Client: Which surface of the target, an S24 family peptidase from an Alphaproteobacteria bacterium, does this antibody Fv cover?

The target: MTGTEPIPVRSAARGGGDQEMFLEDGPIGYTPRPSNLNGVRGAYAIYMIGDSMEPRYQQGWLLHVNPFKPAIRGRDVVVYKKDKAALIKQFVGWERDALVLRQLNPARELKIPREEVAEVHLVVGVDQEG

The starting Fv: VH: QVQLKQSGPGLVAPSQSLSITCTVSGFAARPYLYSWVRQPPGKGLEWLGVILGFISKLYNSALKSRLTISKDNSKSQVFLKMNSLQSEDTARYYCASSDKEDQVMVYWGQGTSVTVSA VL: DVLMTQSPLSLPVSLGDQASISCRSSQSLLDVDGDNLLEWYLQKPGQSPKLLIYKASNRASGVPNRFSGSGSGTDFTLKISRVEAEDLGVYYCFQSFGDIGTFGGGTKLEIK

In silico complex, binder last:
Amino acid sequence: MTGTEPIPVRSAARGGGDQEMFLEDGPIGYTPRPSNLNGVRGAYAIYMIGDSMEPRYQQGWLLHVNPFKPAIRGRDVVVYKKDKAALIKQFVGWERDALVLRQLNPARELKIPREEVAEVHLVVGVDQEG
Amino acid sequence: QVQLKQSGPGLVAPSQSLSITCTVSGFAARPYLYSWVRQPPGKGLEWLGVILGFISKLYNSALKSRLTISKDNSKSQVFLKMNSLQSEDTARYYCASSDKEDQVMVYWGQGTSVTVSA
Amino acid sequence: DVLMTQSPLSLPVSLGDQASISCRSSQSLLDVDGDNLLEWYLQKPGQSPKLLIYKASNRASGVPNRFSGSGSGTDFTLKISRVEAEDLGVYYCFQSFGDIGTFGGGTKLEIK
């Protein structure tokens, strides 16, 4: 049994510094639902923008996202800030006053004030063909 | 105590638009899910759509072209807009929300009775 | 869309009876985590719907243990071990597998 419908593909444009991106209104298309997202409500795909997660993700690769699963240390996430900026990074954890993330290229930790974070969604797959 | 309070017009002319506001209060953590459901007189429940978190809006397949669900987190309000109403759209319209991050319709509004005059 | 078929449409009972309501889906509701994405709601006369069961078998907060849900895949059952007056109304199953939710047609539980 597969899921009932393709998942939406979300588009983003790079804006601001620090490898932030901003989602455009609505999906730009649909892609076949991967089996690990069968039944997952609100699942979507998003293109990797920039090189901060190289070599793990190349720009233009299509990431599969489960918005319902909690972030897991060492796994990758899409972070949405309240000002609607988004980032794709590795999840490290929460501190009392900050979300702690890691980028791979250049390797470094990032902290986002807790009050600026809107949502954290788990990356569960990648499609290199886009 | 989580409460959903609905407002909106009760009588709508054919071919006009419907707008209903659902105001949410009493939550400790903001609900992840808000849904709209309707019930024509004497008939069953019909799911209209859902807004999930920050990004996802999902709609009933048959009504998708006429529906818009939106929210304003700063006012704790969720909105339903439906265009091009006809007599078969006469129904009681409900909003519902999850508890926290759950994805089920735990809390329900009182419903808004909408009549589309023939 | 997933079609949800309930039976019976009407279920007359005496107070204290056991009641059993069936719901069948046109495809499996079992997700990748092994959860069946099936809910049961009760709508009492003149009231908004109320969640009874989620994920096929979990009782919502405040729901008496005389309500139980079972089933997996495409076939689901709601049982009430001893019907009380406050249990009367219309029962709906609902599926949330994937992006489009659908209700069953309802089962009216009423006094014989």

Consultant: Mostly loops, with each chain numbered sequentially. The light chain lies over target Glu5, Arg33 and the loop from Asn36 to Gly42, while the heavy chain reaches Arg41, Phe68 and the strand residues Tyr80 and Glu119. All structures and binding effects here are computed predictions, not laboratory measurements.

Client: The first trial puts histidine in place of light-chain Asp99, in CDR-L3. The aspartate forms a salt bridge with target Arg33 and hydrogen-bonds to Gly42's backbone and to Glu5. I claim the variant binds about as well as the start. True?

Consultant: False; it is predicted to bind far worse, with no reliable pose. Histidine cannot supply a negative charge to Arg33, which is the likely problem.

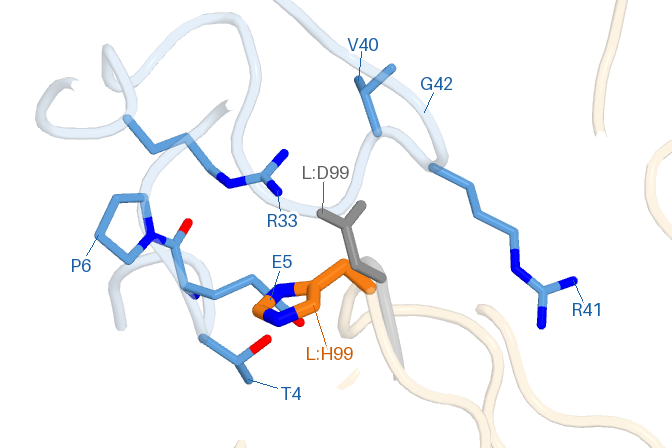
Histidine in place of light-chain Asp99, overlaid on the earlier pose near target Glu5 and Arg33, with the old side chain gray, the new orange and the target blue. Throughout, dashed lines are the polar contacts of just the one model drawn; the discussion ignores those that don't recur across predictions.

Client: Does aspartate in place of heavy-chain Phe54 cost any binding? This CDR-H2 residue rests against target Tyr80, Lys84 and Glu119, and makes a backbone hydrogen bond to Glu119.

Consultant: No, predicted binding holds, and the baseline stays. The packing goes and two negative charges become neighbours, but the backbone bond survives, suggesting the ring matters little.

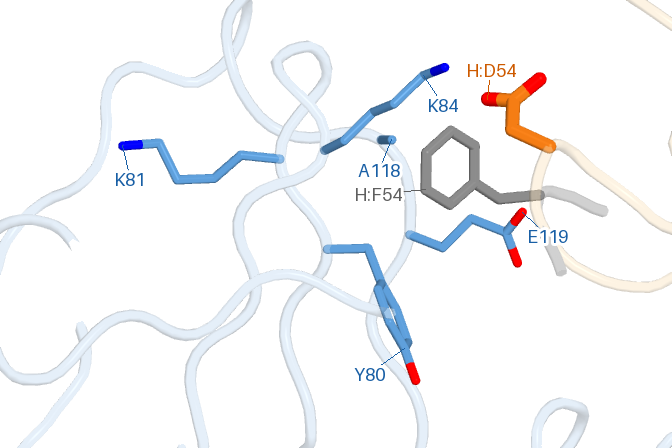
Aspartate in place of heavy-chain Phe54, near target Tyr80, Lys84 and Glu119.

Client: Light-chain Ser96 only grazes target Gly39 and Arg41. Would asparagine in its place impair recognition?

Consultant: No, predicted recognition improves, making this the baseline. Asparagine hydrogen-bonds to Arg41, probably because its amide reaches farther than serine's hydroxyl. Heavy-chain Leu33 and Lys100 also gain contact with target Phe68.

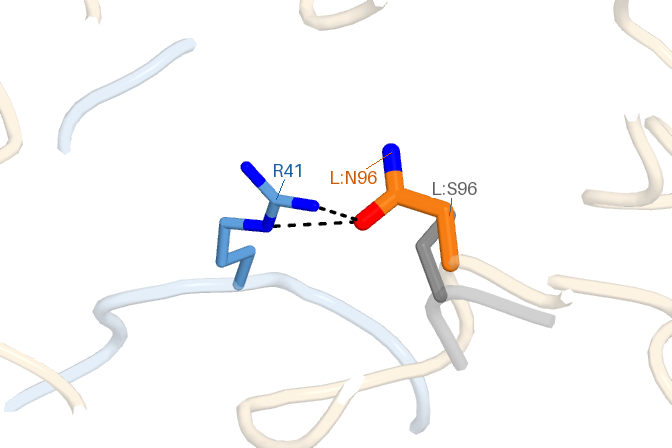
Asparagine in place of light-chain Ser96, beside target Arg41.

Client: Now take isoleucine in place of heavy-chain Ser56, valine in place of light-chain Leu30 and tyrosine in place of light-chain Val32. Ser56 brushes target Gly42, Leu30 has no lasting contact, and Val32 meets Asn36 and Asn38. Could these weaken the interaction?

Consultant: Unlikely; they are predicted to strengthen it, and all three carry forward. Ile56 settles against target Gly42 and Pro67. Tyr32 lies against Asn36 and Val40 and hydrogen-bonds to Asn38, backbone to backbone, while Val30 stays clear. The larger side chains plausibly fit these loops better, though no substitution can be credited alone.

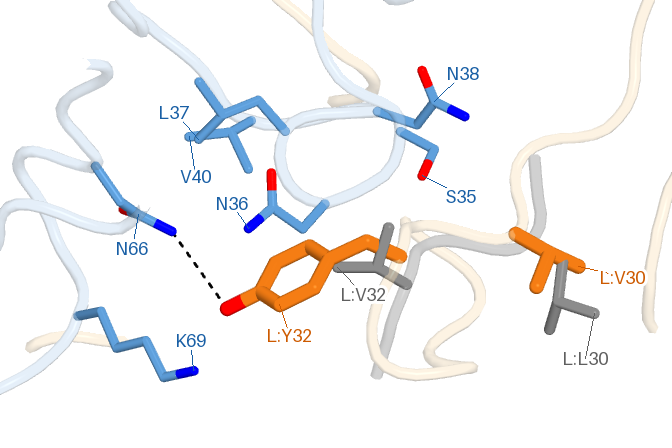
Tyrosine in place of light-chain Val32 and valine in place of Leu30, with target Asn36, Asn38 and Val40.

Client: Consider asparagine in place of heavy-chain Leu58, arginine in place of light-chain Tyr32 and leucine in place of light-chain Phe97. Leu58 leans on target Arg41, Tyr32 has those new contacts, and Phe97 covers Thr2 to Thr4, Asn38 and Gly39. True or false: binding is lost.

Consultant: True; the predicted loss is large, and no dependable pose emerges. Giving up two aromatic rings and a leucine may strip away too much packing, but their shares cannot be separated.

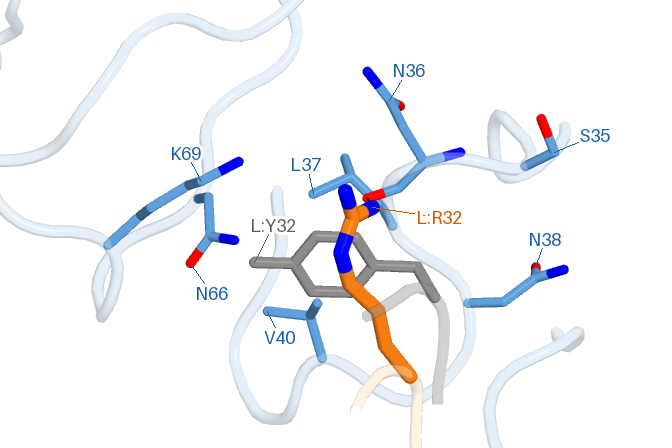
Arginine in place of light-chain Tyr32, with target Asn36, Asn38 and Val40.

Client: What about serine in place of heavy-chain Ala28, aspartate in place of heavy-chain Phe54 again, and serine in place of light-chain Gly98? Ala28 is off the interface, Phe54 now touches target Lys84, Ala118 and Glu119, and Gly98 bonds to Gly39's backbone. Improvement or regression?

Consultant: A predicted improvement, and the new baseline. Ser98 trades the Gly39 bond for a hydrogen bond to target Glu5, Asp54 keeps its backbone bond to Glu119, and Ser28 makes no steady contact. Heavy-chain Gln103 also gains a backbone bond to target Arg41. Asp54 alone was neutral earlier, so Ser98 is a plausible but unproven contributor.

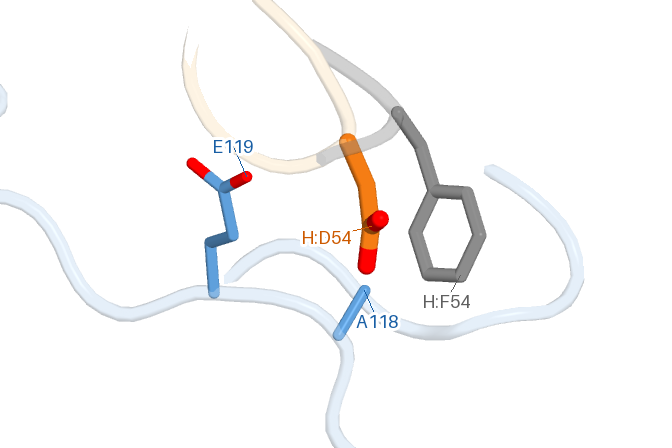
Aspartate in place of heavy-chain Phe54, near target Ala118 and Glu119, with the old binder overlaid on the new pose.

Client: Light-chain Ile100 scarcely reaches target Glu5. I claim that with aspartate in its place, binding equals the baseline's. True?

Consultant: True, the two are predicted to bind about equally, so Ile100 stays. Aspartate hardly touches Glu5 either, and is probably too peripheral for its charge to matter.

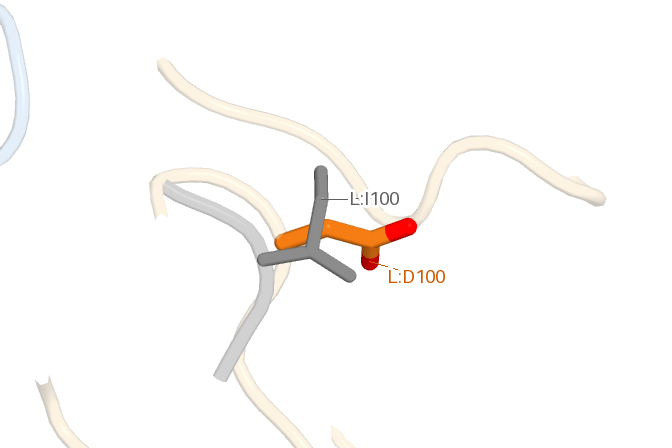
Aspartate in place of light-chain Ile100, with no target residue close enough to draw.

Client: Does lysine in place of heavy-chain Glu101, a CDR-H3 residue without stable target contact, cost anything?

Consultant: No, predicted binding holds, and the baseline is unchanged. Lysine finds no partner either, which likely explains why reversing the charge does so little.

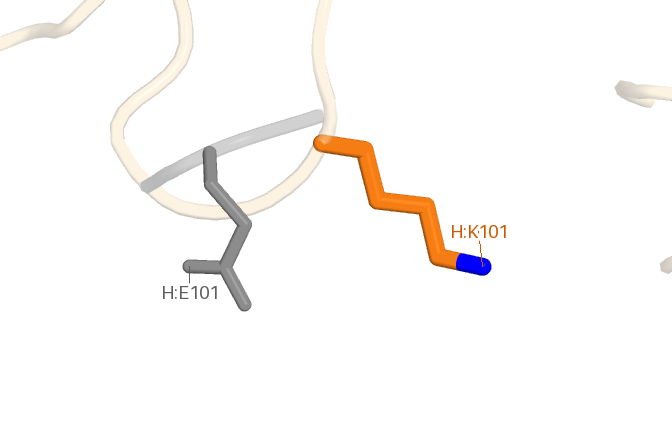
Lysine in place of heavy-chain Glu101, with no target residue near enough to show.

Client: Light-chain Ser98 hydrogen-bonds to target Glu5. Arginine in its place would impair recognition. True?

Consultant: True, the prediction is poorer recognition. Arginine forms a salt bridge with Glu5 and contacts Gly3 and Thr4, but also approaches target Arg33. Repulsion there, or sheer bulk, may outweigh the new bridge.

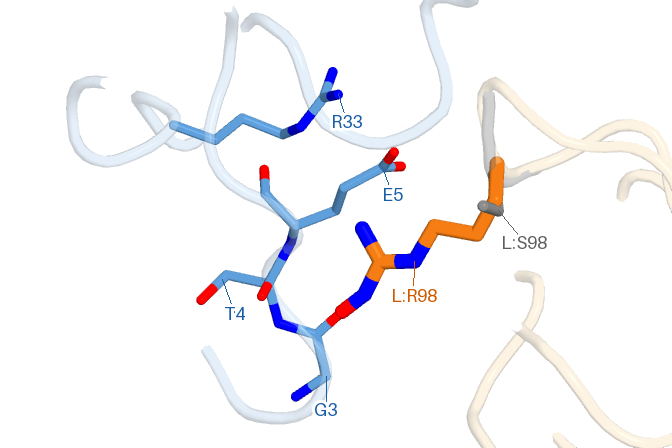
Arginine in place of light-chain Ser98, among target Gly3, Thr4, Glu5 and Arg33.

Client: On the heavy chain, take phenylalanine in place of Tyr34, threonine in place of Asp102 and leucine in place of Val104. None of the originals steadily touches the target. Could this weaken the interaction?

Consultant: Unlikely; predicted binding stays similar, and they are not kept. The replacements also stay off the target, presumably leaving little to gain or lose.

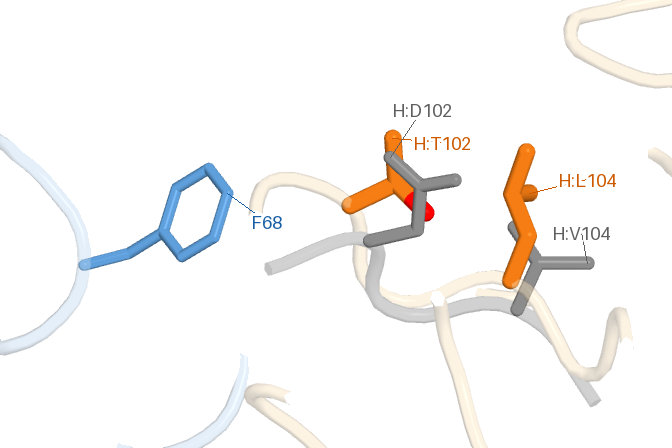
Threonine in place of heavy-chain Asp102 and leucine in place of Val104, with target Phe68.

Client: Next comes isoleucine in place of heavy-chain Gln103, serine in place of light-chain Asp31 and glutamate in place of light-chain Asp99. Gln103 contacts target Arg41 and Phe68, Asp31 skims Asn38 and Gly39, and Asp99 holds Glu5, Arg33 and Gly42. True or false: this costs binding.

Consultant: True, the modelled binding drops. Ile103 loses both contacts, while Ser31 changes little and Glu99 keeps aspartate's partners and adds Arg41. That points toward position 103, although the longer acid could also contribute.

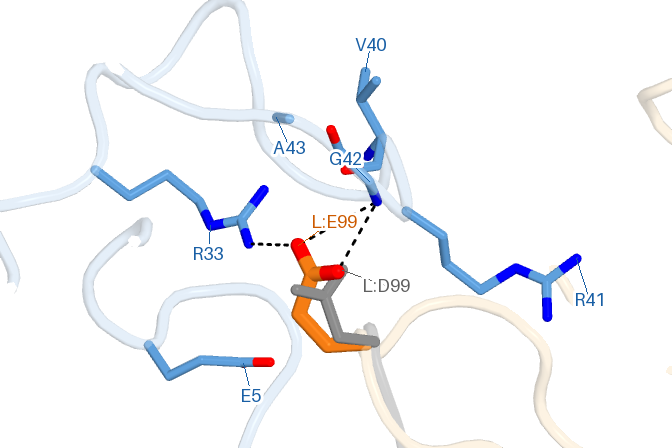
Glutamate in place of light-chain Asp99, near target Glu5, Arg33, Arg41 and Gly42.

Client: On the light chain, take threonine in place of Gln27, tyrosine in place of Val30 and threonine in place of Asp99. The first two just brush target Thr4 and Asn38 respectively, and Asp99 pairs with Arg33. Improvement or regression?

Consultant: A predicted regression. Thr27 gains a hydrogen bond to target Thr2's backbone, and Tyr30 remains marginal. Thr99 bonds to Glu5 but loses Arg33 and Gly42. The missing salt bridge is a likely cause, consistent with the histidine trial, though not isolated here.

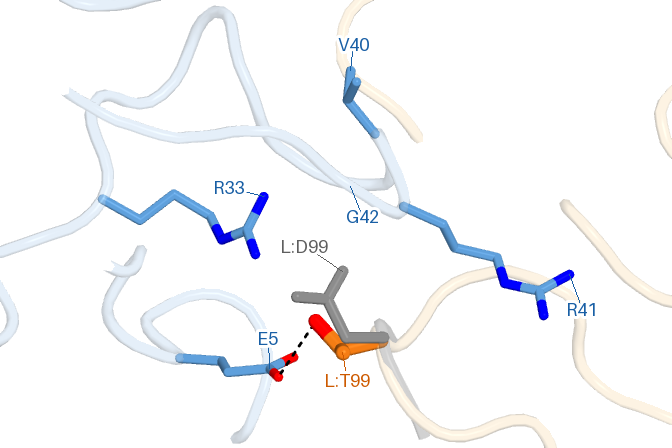
Threonine in place of light-chain Asp99, near target Glu5, Arg33 and Gly42.

Client: Heavy-chain Val50 lies just within reach of target Arg41. I claim glutamate in its place binds about as well. True?

Consultant: False; it is predicted to bind worse. Glutamate forms a salt bridge with Arg41, but light-chain Ser98 and Asp99 lose their hydrogen bonds to target Glu5. Fitting a longer, charged side chain here may disturb the neighbouring contacts.

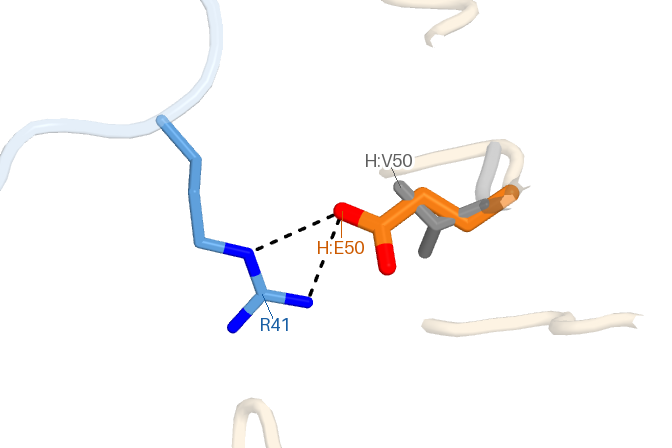
Glutamate in place of heavy-chain Val50, beside target Arg41.

Client: Is there a cost to proline in place of heavy-chain Tyr32, valine in place of light-chain Asn96 and arginine in place of light-chain Ser98? The originals touch target Phe68, Arg41 and Glu5, respectively.

Consultant: Yes, a large predicted loss. Pro32 leaves Phe68, Val96 still meets Arg41, and Arg98 again pairs with Glu5. Heavy-chain Leu52 and Gln103 also let go of Arg41. Arg98 was unfavourable alone, and losing the tyrosine ring and asparagine amide may compound that.

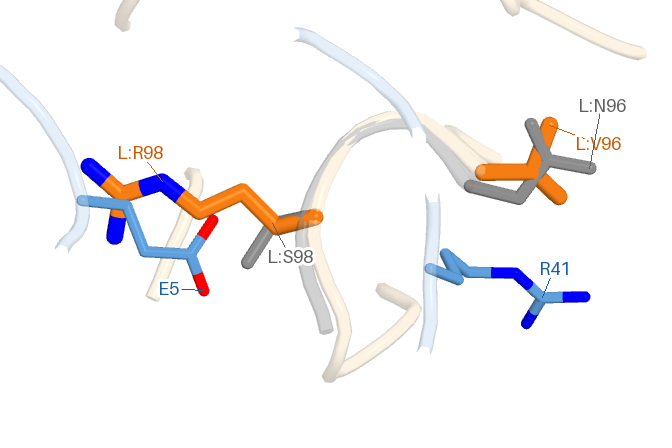
Arginine in place of light-chain Ser98 and valine in place of Asn96, with target Glu5 and Arg41.

Client: Which design comes out best overall?

Consultant: The baseline from the sixth trial, with heavy-chain Ser28, Asp54 and Ile56 and light-chain Val30, Tyr32, Asn96 and Ser98. It is predicted to bind far better than the start, with a confidently modelled interface.

Its sequence: VH: QVQLKQSGPGLVAPSQSLSITCTVSGFSARPYLYSWVRQPPGKGLEWLGVILGDIIKLYNSALKSRLTISKDNSKSQVFLKMNSLQSEDTARYYCASSDKEDQVMVYWGQGTSVTVSA VL: DVLMTQSPLSLPVSLGDQASISCRSSQSLVDYDGDNLLEWYLQKPGQSPKLLIYKASNRASGVPNRFSGSGSGTDFTLKISRVEAEDLGVYYCFQNFSDIGTFGGGTKLEIK

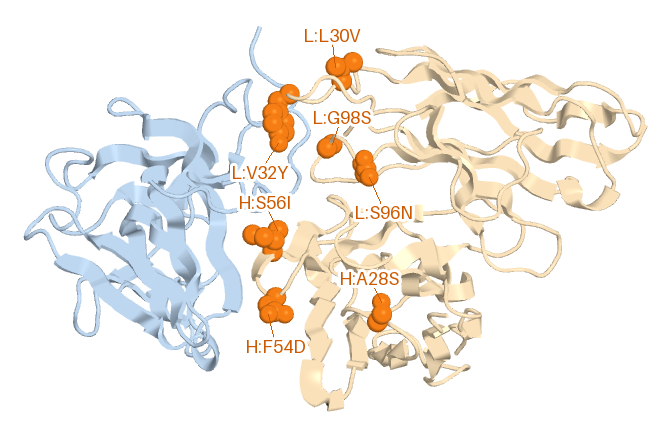
The whole final complex, with the target pale blue, the binder pale orange and side chains that differ from the start as orange spheres.

Client: So what does this target want from a binder?

Consultant: The predictions favor an acid, preferably aspartate, at light-chain 99 for target Arg33, a small polar residue at light-chain 98 for Glu5, and asparagine at light-chain 96 for Arg41. Evidence from combined substitutions also supports aromatic rings at light-chain 32 and 97 against the target's Asn36 to Val40 loop, aliphatic side chains at heavy-chain 56 and 58 for Pro67, Gly42 and Arg41, and heavy-chain Tyr32 and Gln103 against Phe68. Heavy-chain 54 appears to need mainly its backbone bond to Glu119.

They disfavor removing the charge at light-chain 99, and also arginine at light-chain 98 or glutamate at heavy-chain 50, each of which adds a salt bridge yet lowers predicted binding.